Mutations in a nanobody designed against EthD

The target is the ethyl tert-butyl ether degradation protein EthD from Pseudomonadota.

Target sequence: MEKIATGATHDDPTVTFYVIYTGGPDARFDRNWYVDHHLPLVMKSWSKYGLESVAALFRSGEQNGTQVICECNFRDMAAVHAAFDSPEAAAVMADVIHFTELMPQRLRVVPI

Starting nanobody, numbered sequentially along the chain: QVQLVESGGRLVQTGGSLRLSCAASGDTFSINAMGWFRQAPGKEREFVAAIILVLGWTYYADSVAGRFTISRDNAKNTVALQMNSLKPEDTAIYYCAAIGYSNRTADWDYWGQGTQVTVSS

Here is the predicted structure of the unmutated complex.
Amino acid sequence: MEKIATGATHDDPTVTFYVIYTGGPDARFDRNWYVDHHLPLVMKSWSKYGLESVAALFRSGEQNGTQVICECNFRDMAAVHAAFDSPEAAAVMADVIHFTELMPQRLRVVPI
Amino acid sequence: QVQLVESGGRLVQTGGSLRLSCAASGDTFSINAMGWFRQAPGKEREFVAAIILVLGWTYYADSVAGRFTISRDNAKNTVALQMNSLKPEDTAIYYCAAIGYSNRTADWDYWGQGTQVTVSS
């Protein structure tokens, strides 16, 4: 029986986007709102388009620069485009004022 | 509650420009964001543009980025959509919508009745 390896290109790793918040260590960032309200809203808004997980990383220490990173894992690049062009995307952005005045910046990761 | 009334929809030629307006009334201080959606015949309603009022951040669908500009006039509680380089594919009913500060969902809270934009070839 011949084994056919057919799913390798379909089964490429998930696509990761980072959402980054950059500023001073004293910039307002309500971690409780972010974790308890914003990230659940993101999952609710984009899971139907193929968002699979989010994880928040908070900077240790008191330096300027990157203060918060959200790792967002999507099924594929088509899912990323669908989520970012979705009706829900603007609602996700509208929630930002509840936890920060730092503008979220998106970093696309192209899978190899 | 909040009421939204659109105006400015009309027939224009391909390559033309048009400015839509949306007037908000009622409890306008409760509004966090305003935006525009559109729906062509036989298609699902799609997002066009939004502005987050306090932060001034704007957000656009890829299909209109670079051609459309959303702006606001705080003195008039009005949001406008400047539409340039119009294409027949932009033909739709354009709806104004808004999100209140208490909204914990991705659903938009308030909707206007729509204004028709038709782009002739």

Nothing here has been tested at the bench; all structures and effects on binding are computed predictions.

The first variant, p.Tyr59Phe + p.Ala106Asp, ranks lower than the starting design. Without its hydroxyl, binder residue 59 loses hydrogen bonds to the target's Arg106 and Phe84 backbone, and leaves Ala89 and Ala90 for Met93. The new aspartate gains a salt bridge to target Lys44 and a hydrogen bond to Ser45, but lies near the like-charged Glu88. These gains apparently fail to cover the costs.

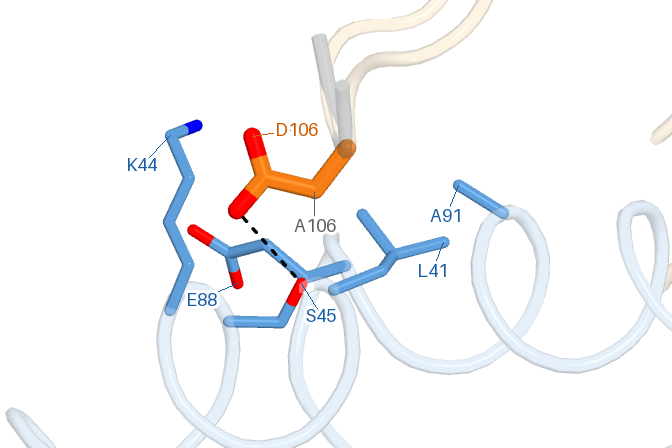
The p.Ala106Asp site, with the old side chain gray, the new one orange, and target residues including Lys44, Ser45 and Glu88 blue. Only one of the repeated predictions is pictured each time, with dashes for its possible hydrogen bonds; only those that persist from model to model count as bonds in the text.

With p.Tyr59Thr + p.Thr105Asn, the modelled interaction gets much weaker. Threonine seems too short to stand in for tyrosine, and only grazes target Phe84. Asn105 remains as peripheral as its predecessor, while the binder's Leu55 and Trp57 lose contact with target Glu101.

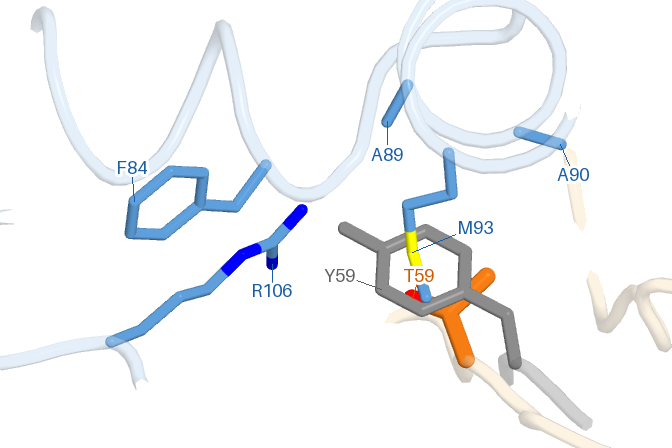
The p.Tyr59Thr site beside target Phe84, Ala89, Ala90 and Arg106.

For p.Leu55Tyr + p.Gly100Leu, the predicted effect is positive, and this variant becomes the working design. Tyr55 keeps leucine's contacts with target Ile97 and Glu101 and adds a hydrogen bond to the Thr100 backbone. The binder's Tyr101 also comes to rest against Ile97. The new bond is a plausible source of the gain, though Leu100, which makes no lasting target contact, could help by shaping its loop.

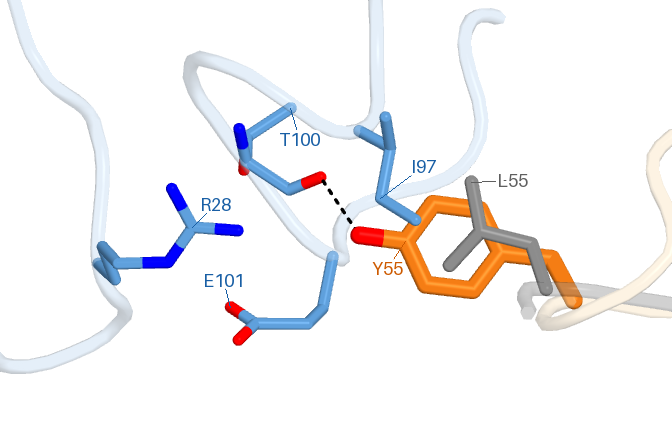
The p.Leu55Tyr site beside target Arg28, Ile97, Thr100 and Glu101.

The variant p.Asn32Asp + p.Ile99Val + p.Ala106Asn ranks far lower and cannot be placed reliably on the target, so only the old contacts offer clues. Asn32 hydrogen-bonds to the backbone of target Ala94, and aspartate lacks its amide donor. Ile99 and Ala106 lie against target Ala91 and Glu88, where a change of size could upset the fit.

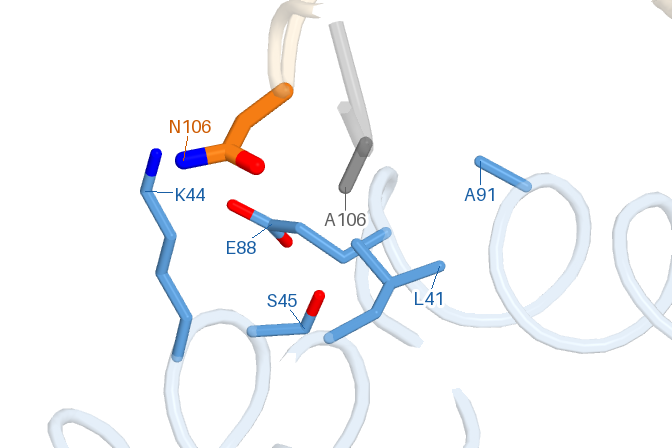
The p.Ala106Asn variant laid onto the earlier design's pose, near target Lys44, Ser45, Glu88 and Ala91.

Combining p.Ile52Trp + p.Tyr55Phe + p.Ile99Phe + p.Trp108Gln has a strongly negative predicted effect and leaves the binding mode uncertain. The two isoleucines sit against target Met93, Ala94 and Ala91, where large rings may not fit. Phe55 lacks the hydroxyl for bonding to target Thr100, and Gln108 removes an indole that covers Ala90 and bonds to the Pro87 backbone.

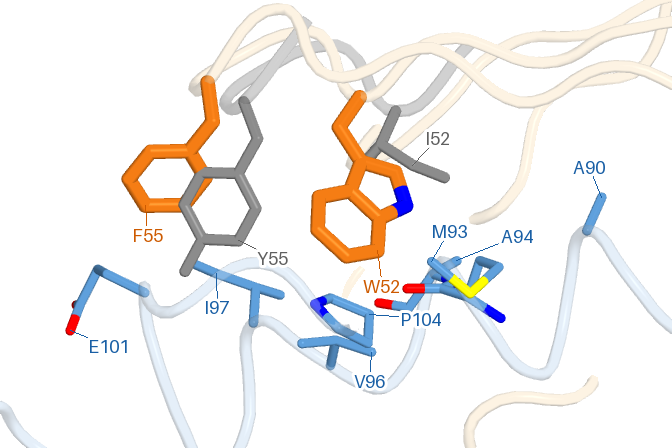
The p.Tyr55Phe and p.Ile52Trp sites beside target Met93, Ala94, Ile97 and Glu101.

The modelled interaction gets weaker with p.Tyr55Arg + p.Tyr101Arg + p.Ala106Thr. Arg55 bonds to the backbone of target Glu101 but gives up Thr100 and Ile97, and Arg101 only brushes Ile97 and His98. Thr106 adds contacts with target Ser45 and Ala91. Poorer coverage of the hydrophobic Ile97, which the binder's Val54 also leaves, may outweigh those additions.

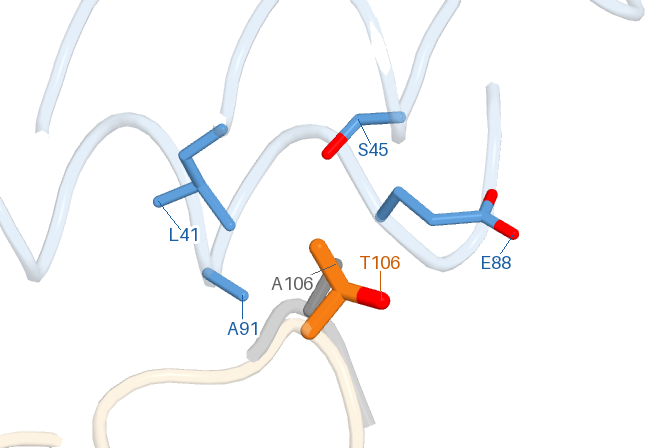
The p.Ala106Thr site beside target Leu41, Ser45, Glu88 and Ala91.

Next, p.Gly56Asp + p.Thr58Pro + p.Asp107Glu ranks higher and is adopted as the working design. None of these positions holds a persistent target contact before or after, so the contacts do not explain the gain. Replacing glycine and introducing proline might restrain the CDR2 loop that presents the binder's Tyr55, Trp57 and Tyr59.

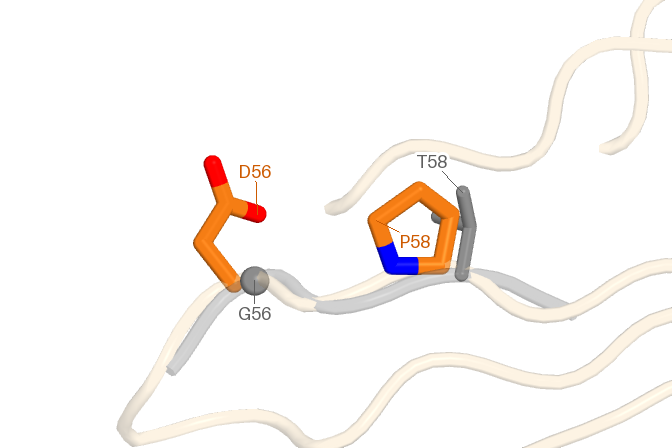
The p.Gly56Asp and p.Thr58Pro sites, with no target residue close enough to be drawn.

The predicted effect of p.Ala33Leu + p.Tyr55Gly + p.Tyr59Leu + p.Tyr101Phe is strongly negative, and no dependable complex emerges. In the working design, Tyr55 bonds to target Arg28 as well as Thr100, and Tyr59 to Phe84 and Arg106. Removing both anchors is a likely cause. Leu33 also adds bulk near target Ala94, while Phe101 is a milder change beside Ile97.

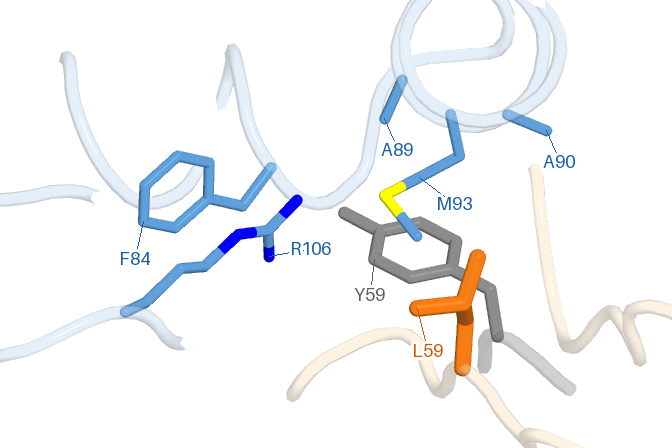
The p.Tyr59Leu site beside target Phe84, Ala89, Ala90, Met93 and Arg106.

With p.Ala33Phe + p.Ile52Phe + p.Tyr55His + p.Trp108Leu, the design ranks far lower, again without a credible placement. The two phenylalanines may crowd the target helix around Met93 and Ala94. Histidine has less reach than Tyr55, and leucine cannot supply the side-chain hydrogen bond from Trp108 to target Pro87. Any of these could contribute.

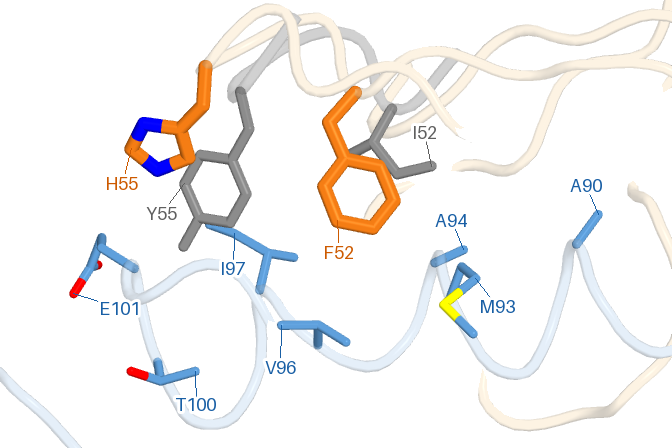
The p.Tyr55His and p.Ile52Phe sites beside target Met93, Ala94, Ile97 and Thr100.

Introducing p.Trp57Gln + p.Tyr59Phe + p.Trp108Leu makes the modelled interaction much weaker, and the arrangement of the partners is unresolved. Trp57 normally spreads across target Met93, Val96 and the loop from Glu101 to Pro104. Glutamine is probably a poor cover for this largely nonpolar patch, and the other mutations remove hydrogen-bonding groups at the same time.

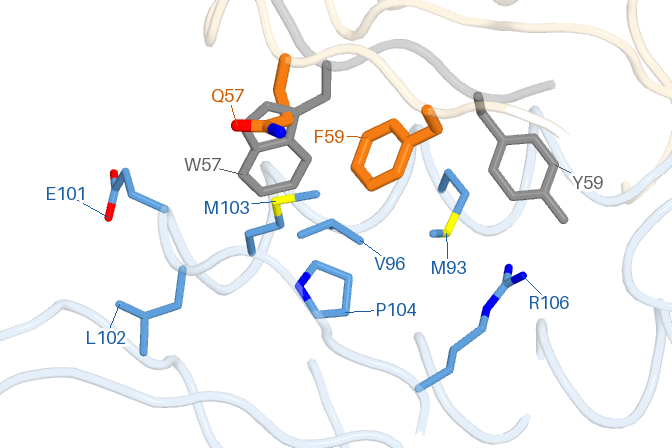
The p.Trp57Gln and p.Tyr59Phe sites beside target Met93, Val96, Met103, Pro104 and Arg106.

The pair p.Tyr59Phe + p.Ile99Val ranks far lower. Phe59 lies against target Met93 and Pro104, with the bonds to Phe84 and Arg106 gone, and Val99 no longer sits against Ala91. The binder's Ile52 and Trp57 lose Met93, while its framework gains a backbone bond to target Asp85 but brings Glu46 near that like charge. Two conservative substitutions thus appear to shift the whole interface.

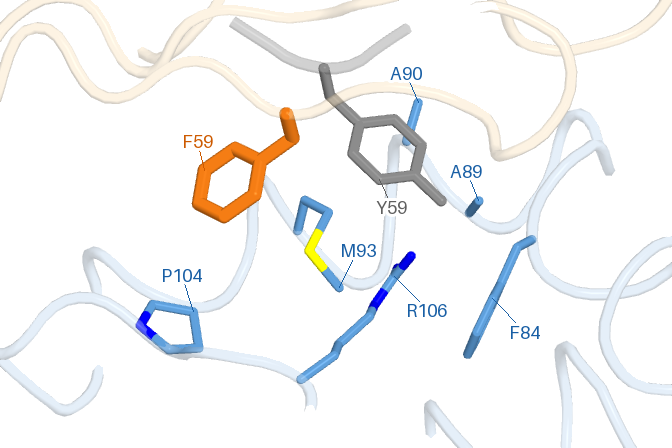
The p.Tyr59Phe site beside target Phe84, Met93, Pro104 and Arg106.

The modelled interaction gets stronger with p.Val54Lys + p.Tyr101Ile + p.Ser102Asp + p.Thr105Asp, and all four mutations enter the working design. Lys54 and Ile101 preserve contact with target Ile97, and the backbone bond from residue 101 to His98 survives. Asp102 makes no regular contact, and Asp105 only skims target Leu41 and Lys44. The binder's Asn32 now touches Ile97 and its Tyr55 rests on Thr100, suggesting a closer fit that cannot be credited to any one mutation.

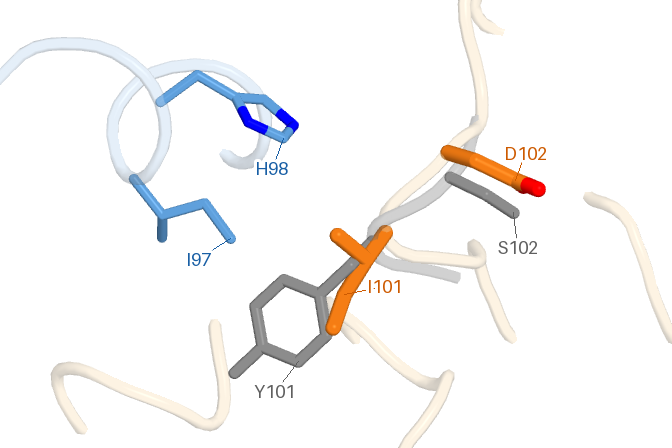
The p.Tyr101Ile and p.Ser102Asp sites near target Ile97 and His98.

For p.Tyr55Val + p.Arg104Lys, the predicted effect is negative. Valine retains only target Ile97, losing the bonds to Arg28 and Thr100 and the contacts with Val96 and Glu101. Lys104 keeps the positive charge but leaves target Trp33. The more extensive loss at position 55 is the likelier explanation.

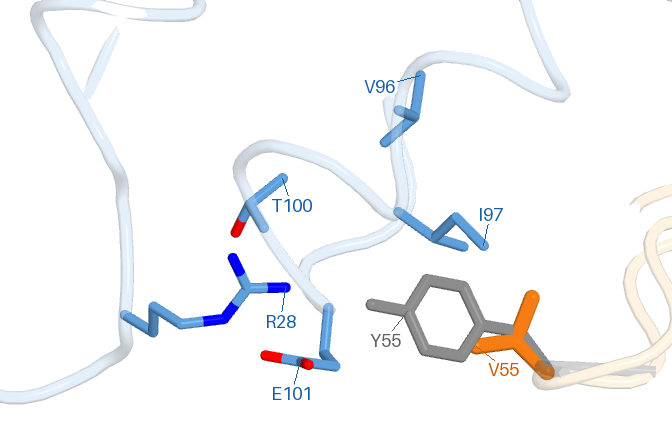
The p.Tyr55Val site beside target Arg28, Val96, Ile97, Thr100 and Glu101.

The ranking is essentially unchanged by p.Ile101Arg + p.Arg104Pro, and the working design stays as it is. Here Arg101 keeps both the contact with target Ile97 and the backbone bond to His98, so arginine alone may not account for the earlier setback. Pro104 loses target Trp33, but the binder's Asp105 gains a salt bridge to Lys44, which may compensate.

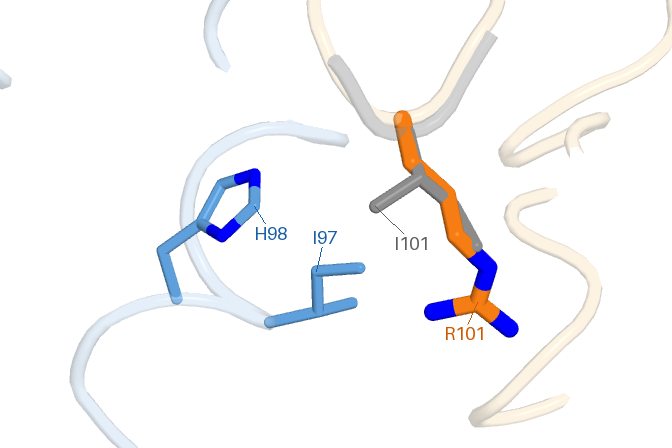
The p.Ile101Arg site beside target Ile97 and His98.

The variant p.Asn32Ile + p.Tyr59Trp has a strongly negative predicted effect. Ile32 still touches target Ala94 and Ile97 but forfeits the hydrogen bond to Ala94. Trp59 keeps a bond to the Phe84 backbone while losing the one to Arg106 and the contact with Ala90. Tyrosine's hydroxyl can both donate and accept, whereas the indole nitrogen only donates, which may explain the incomplete substitution.

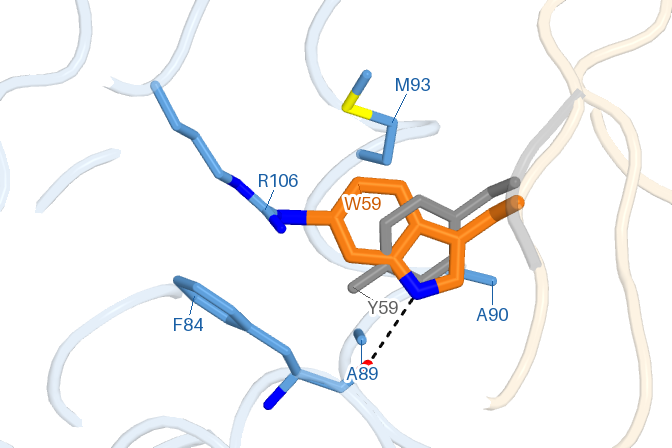
The p.Tyr59Trp site beside target Phe84, Ala89, Ala90 and Arg106.

With p.Tyr55Phe + p.Tyr59Leu + p.Ile101Leu, the design ranks lower. Phe55 stays against target Ile97 and Glu101, and Leu59 against Ala89 and Ala90, but all the side-chain hydrogen bonds of both tyrosines disappear. Leu101 keeps its backbone bond to target His98 and loses Ile97. A new bond from binder Asp62 to target His81 apparently cannot make up the difference.

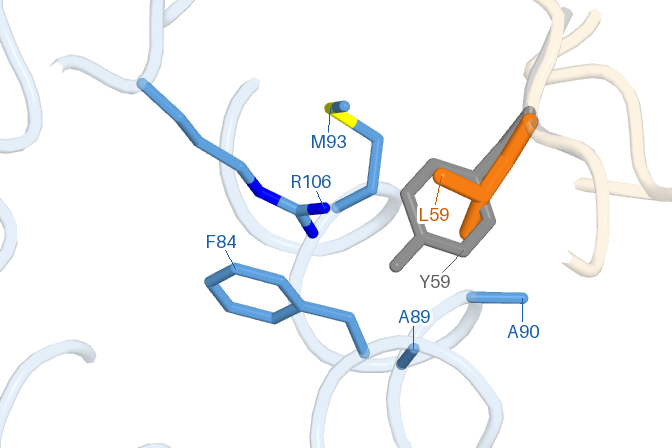
The p.Tyr59Leu site with target Phe84, Ala89, Ala90, Met93 and Arg106.

The modelled interaction gets much weaker with p.Lys54Phe + p.Ile101Thr. Phe54 keeps target Ile97 and adds Glu101, while Thr101 retains only its backbone bond to His98. The binder's Asn32 also leaves Ile97, and Tyr55 loses its bond to Arg28 and its packing against Thr100. The added ring may displace the neighboring tyrosine, although the smaller, polar threonine could be equally responsible.

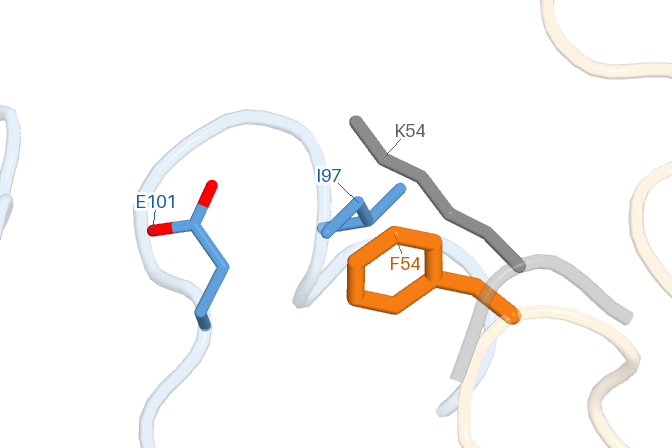
The p.Lys54Phe site beside target Ile97 and Glu101.

The combination p.Ile52Leu + p.Trp57Glu + p.Tyr59Phe + p.Asp105Gly ranks far lower and yields no trustworthy binding geometry. Glu57 would bring a negative charge to a largely nonpolar patch next to target Glu101, and Phe59 again lacks the hydroxyl. These seem more disruptive than reshaping residue 52 beside target Met93 or removing the peripheral Asp105.

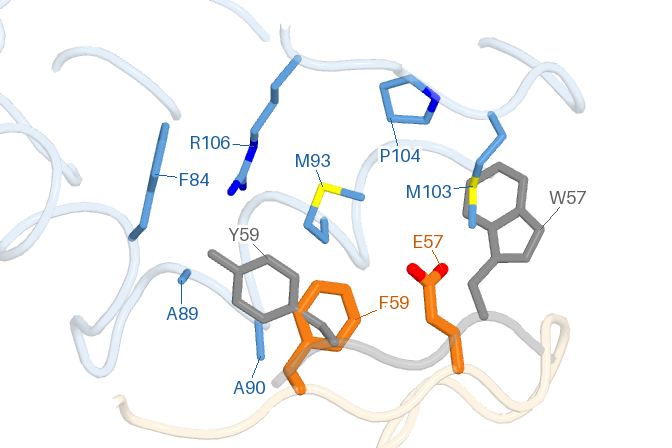
The p.Trp57Glu and p.Tyr59Phe sites beside target Phe84, Met93, Met103, Pro104 and Arg106.

The best design overall ranks far higher than the start and has a well-defined predicted interface. It carries p.Val54Lys + p.Leu55Tyr + p.Gly56Asp + p.Thr58Pro + p.Gly100Leu + p.Tyr101Ile + p.Ser102Asp + p.Thr105Asp + p.Asp107Glu.

Final sequence: QVQLVESGGRLVQTGGSLRLSCAASGDTFSINAMGWFRQAPGKEREFVAAIILKYDWPYYADSVAGRFTISRDNAKNTVALQMNSLKPEDTAIYYCAAILIDNRDAEWDYWGQGTQVTVSS

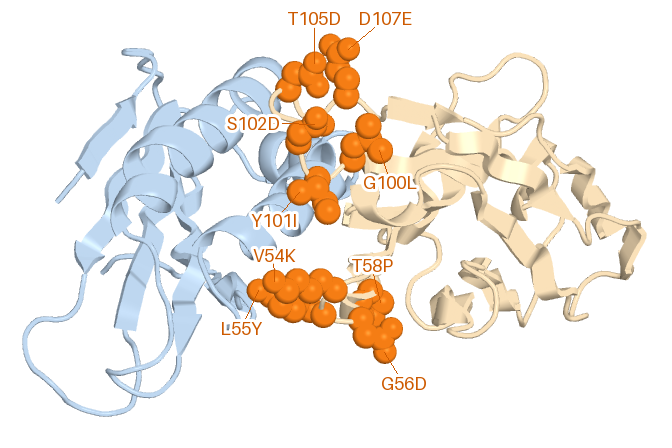
The final complex, with the target pale blue, the binder pale orange, and side chains that differ from the start as orange spheres.

Against EthD, the predictions favor a binder that covers the surface from Pro87 to Pro104 with nonpolar side chains and secures it with hydrogen bonds, many to the target's backbone. CDR2 carries much of this interface. Tyrosine suits position 59, linking target Phe84 and Arg106, and position 55, linking Arg28 and Thr100. Every variant that replaces either tyrosine ranks lower, although always alongside other mutations. Trp57 supplies a broad ring over target Met93, Val96 and the adjoining loop.

Around this core, the predictions favor the binder's Asn32 for its bond to target Ala94, Trp108 against Pro87 and Ala90, and isoleucines at 52 and 99 against the helix. Framework Phe37 and Phe47 add nonpolar contact. Positions 54 and 101 appear to need side chains that keep touching target Ile97, and may be charged if they do so, while position 104 looks more tolerant. The changes to avoid are removing the tyrosine hydroxyls, putting a polar residue in place of Trp57, and adding bulk at 33, 52 or 99. An extra salt bridge at the rim is not predicted to repay the loss of a central anchor.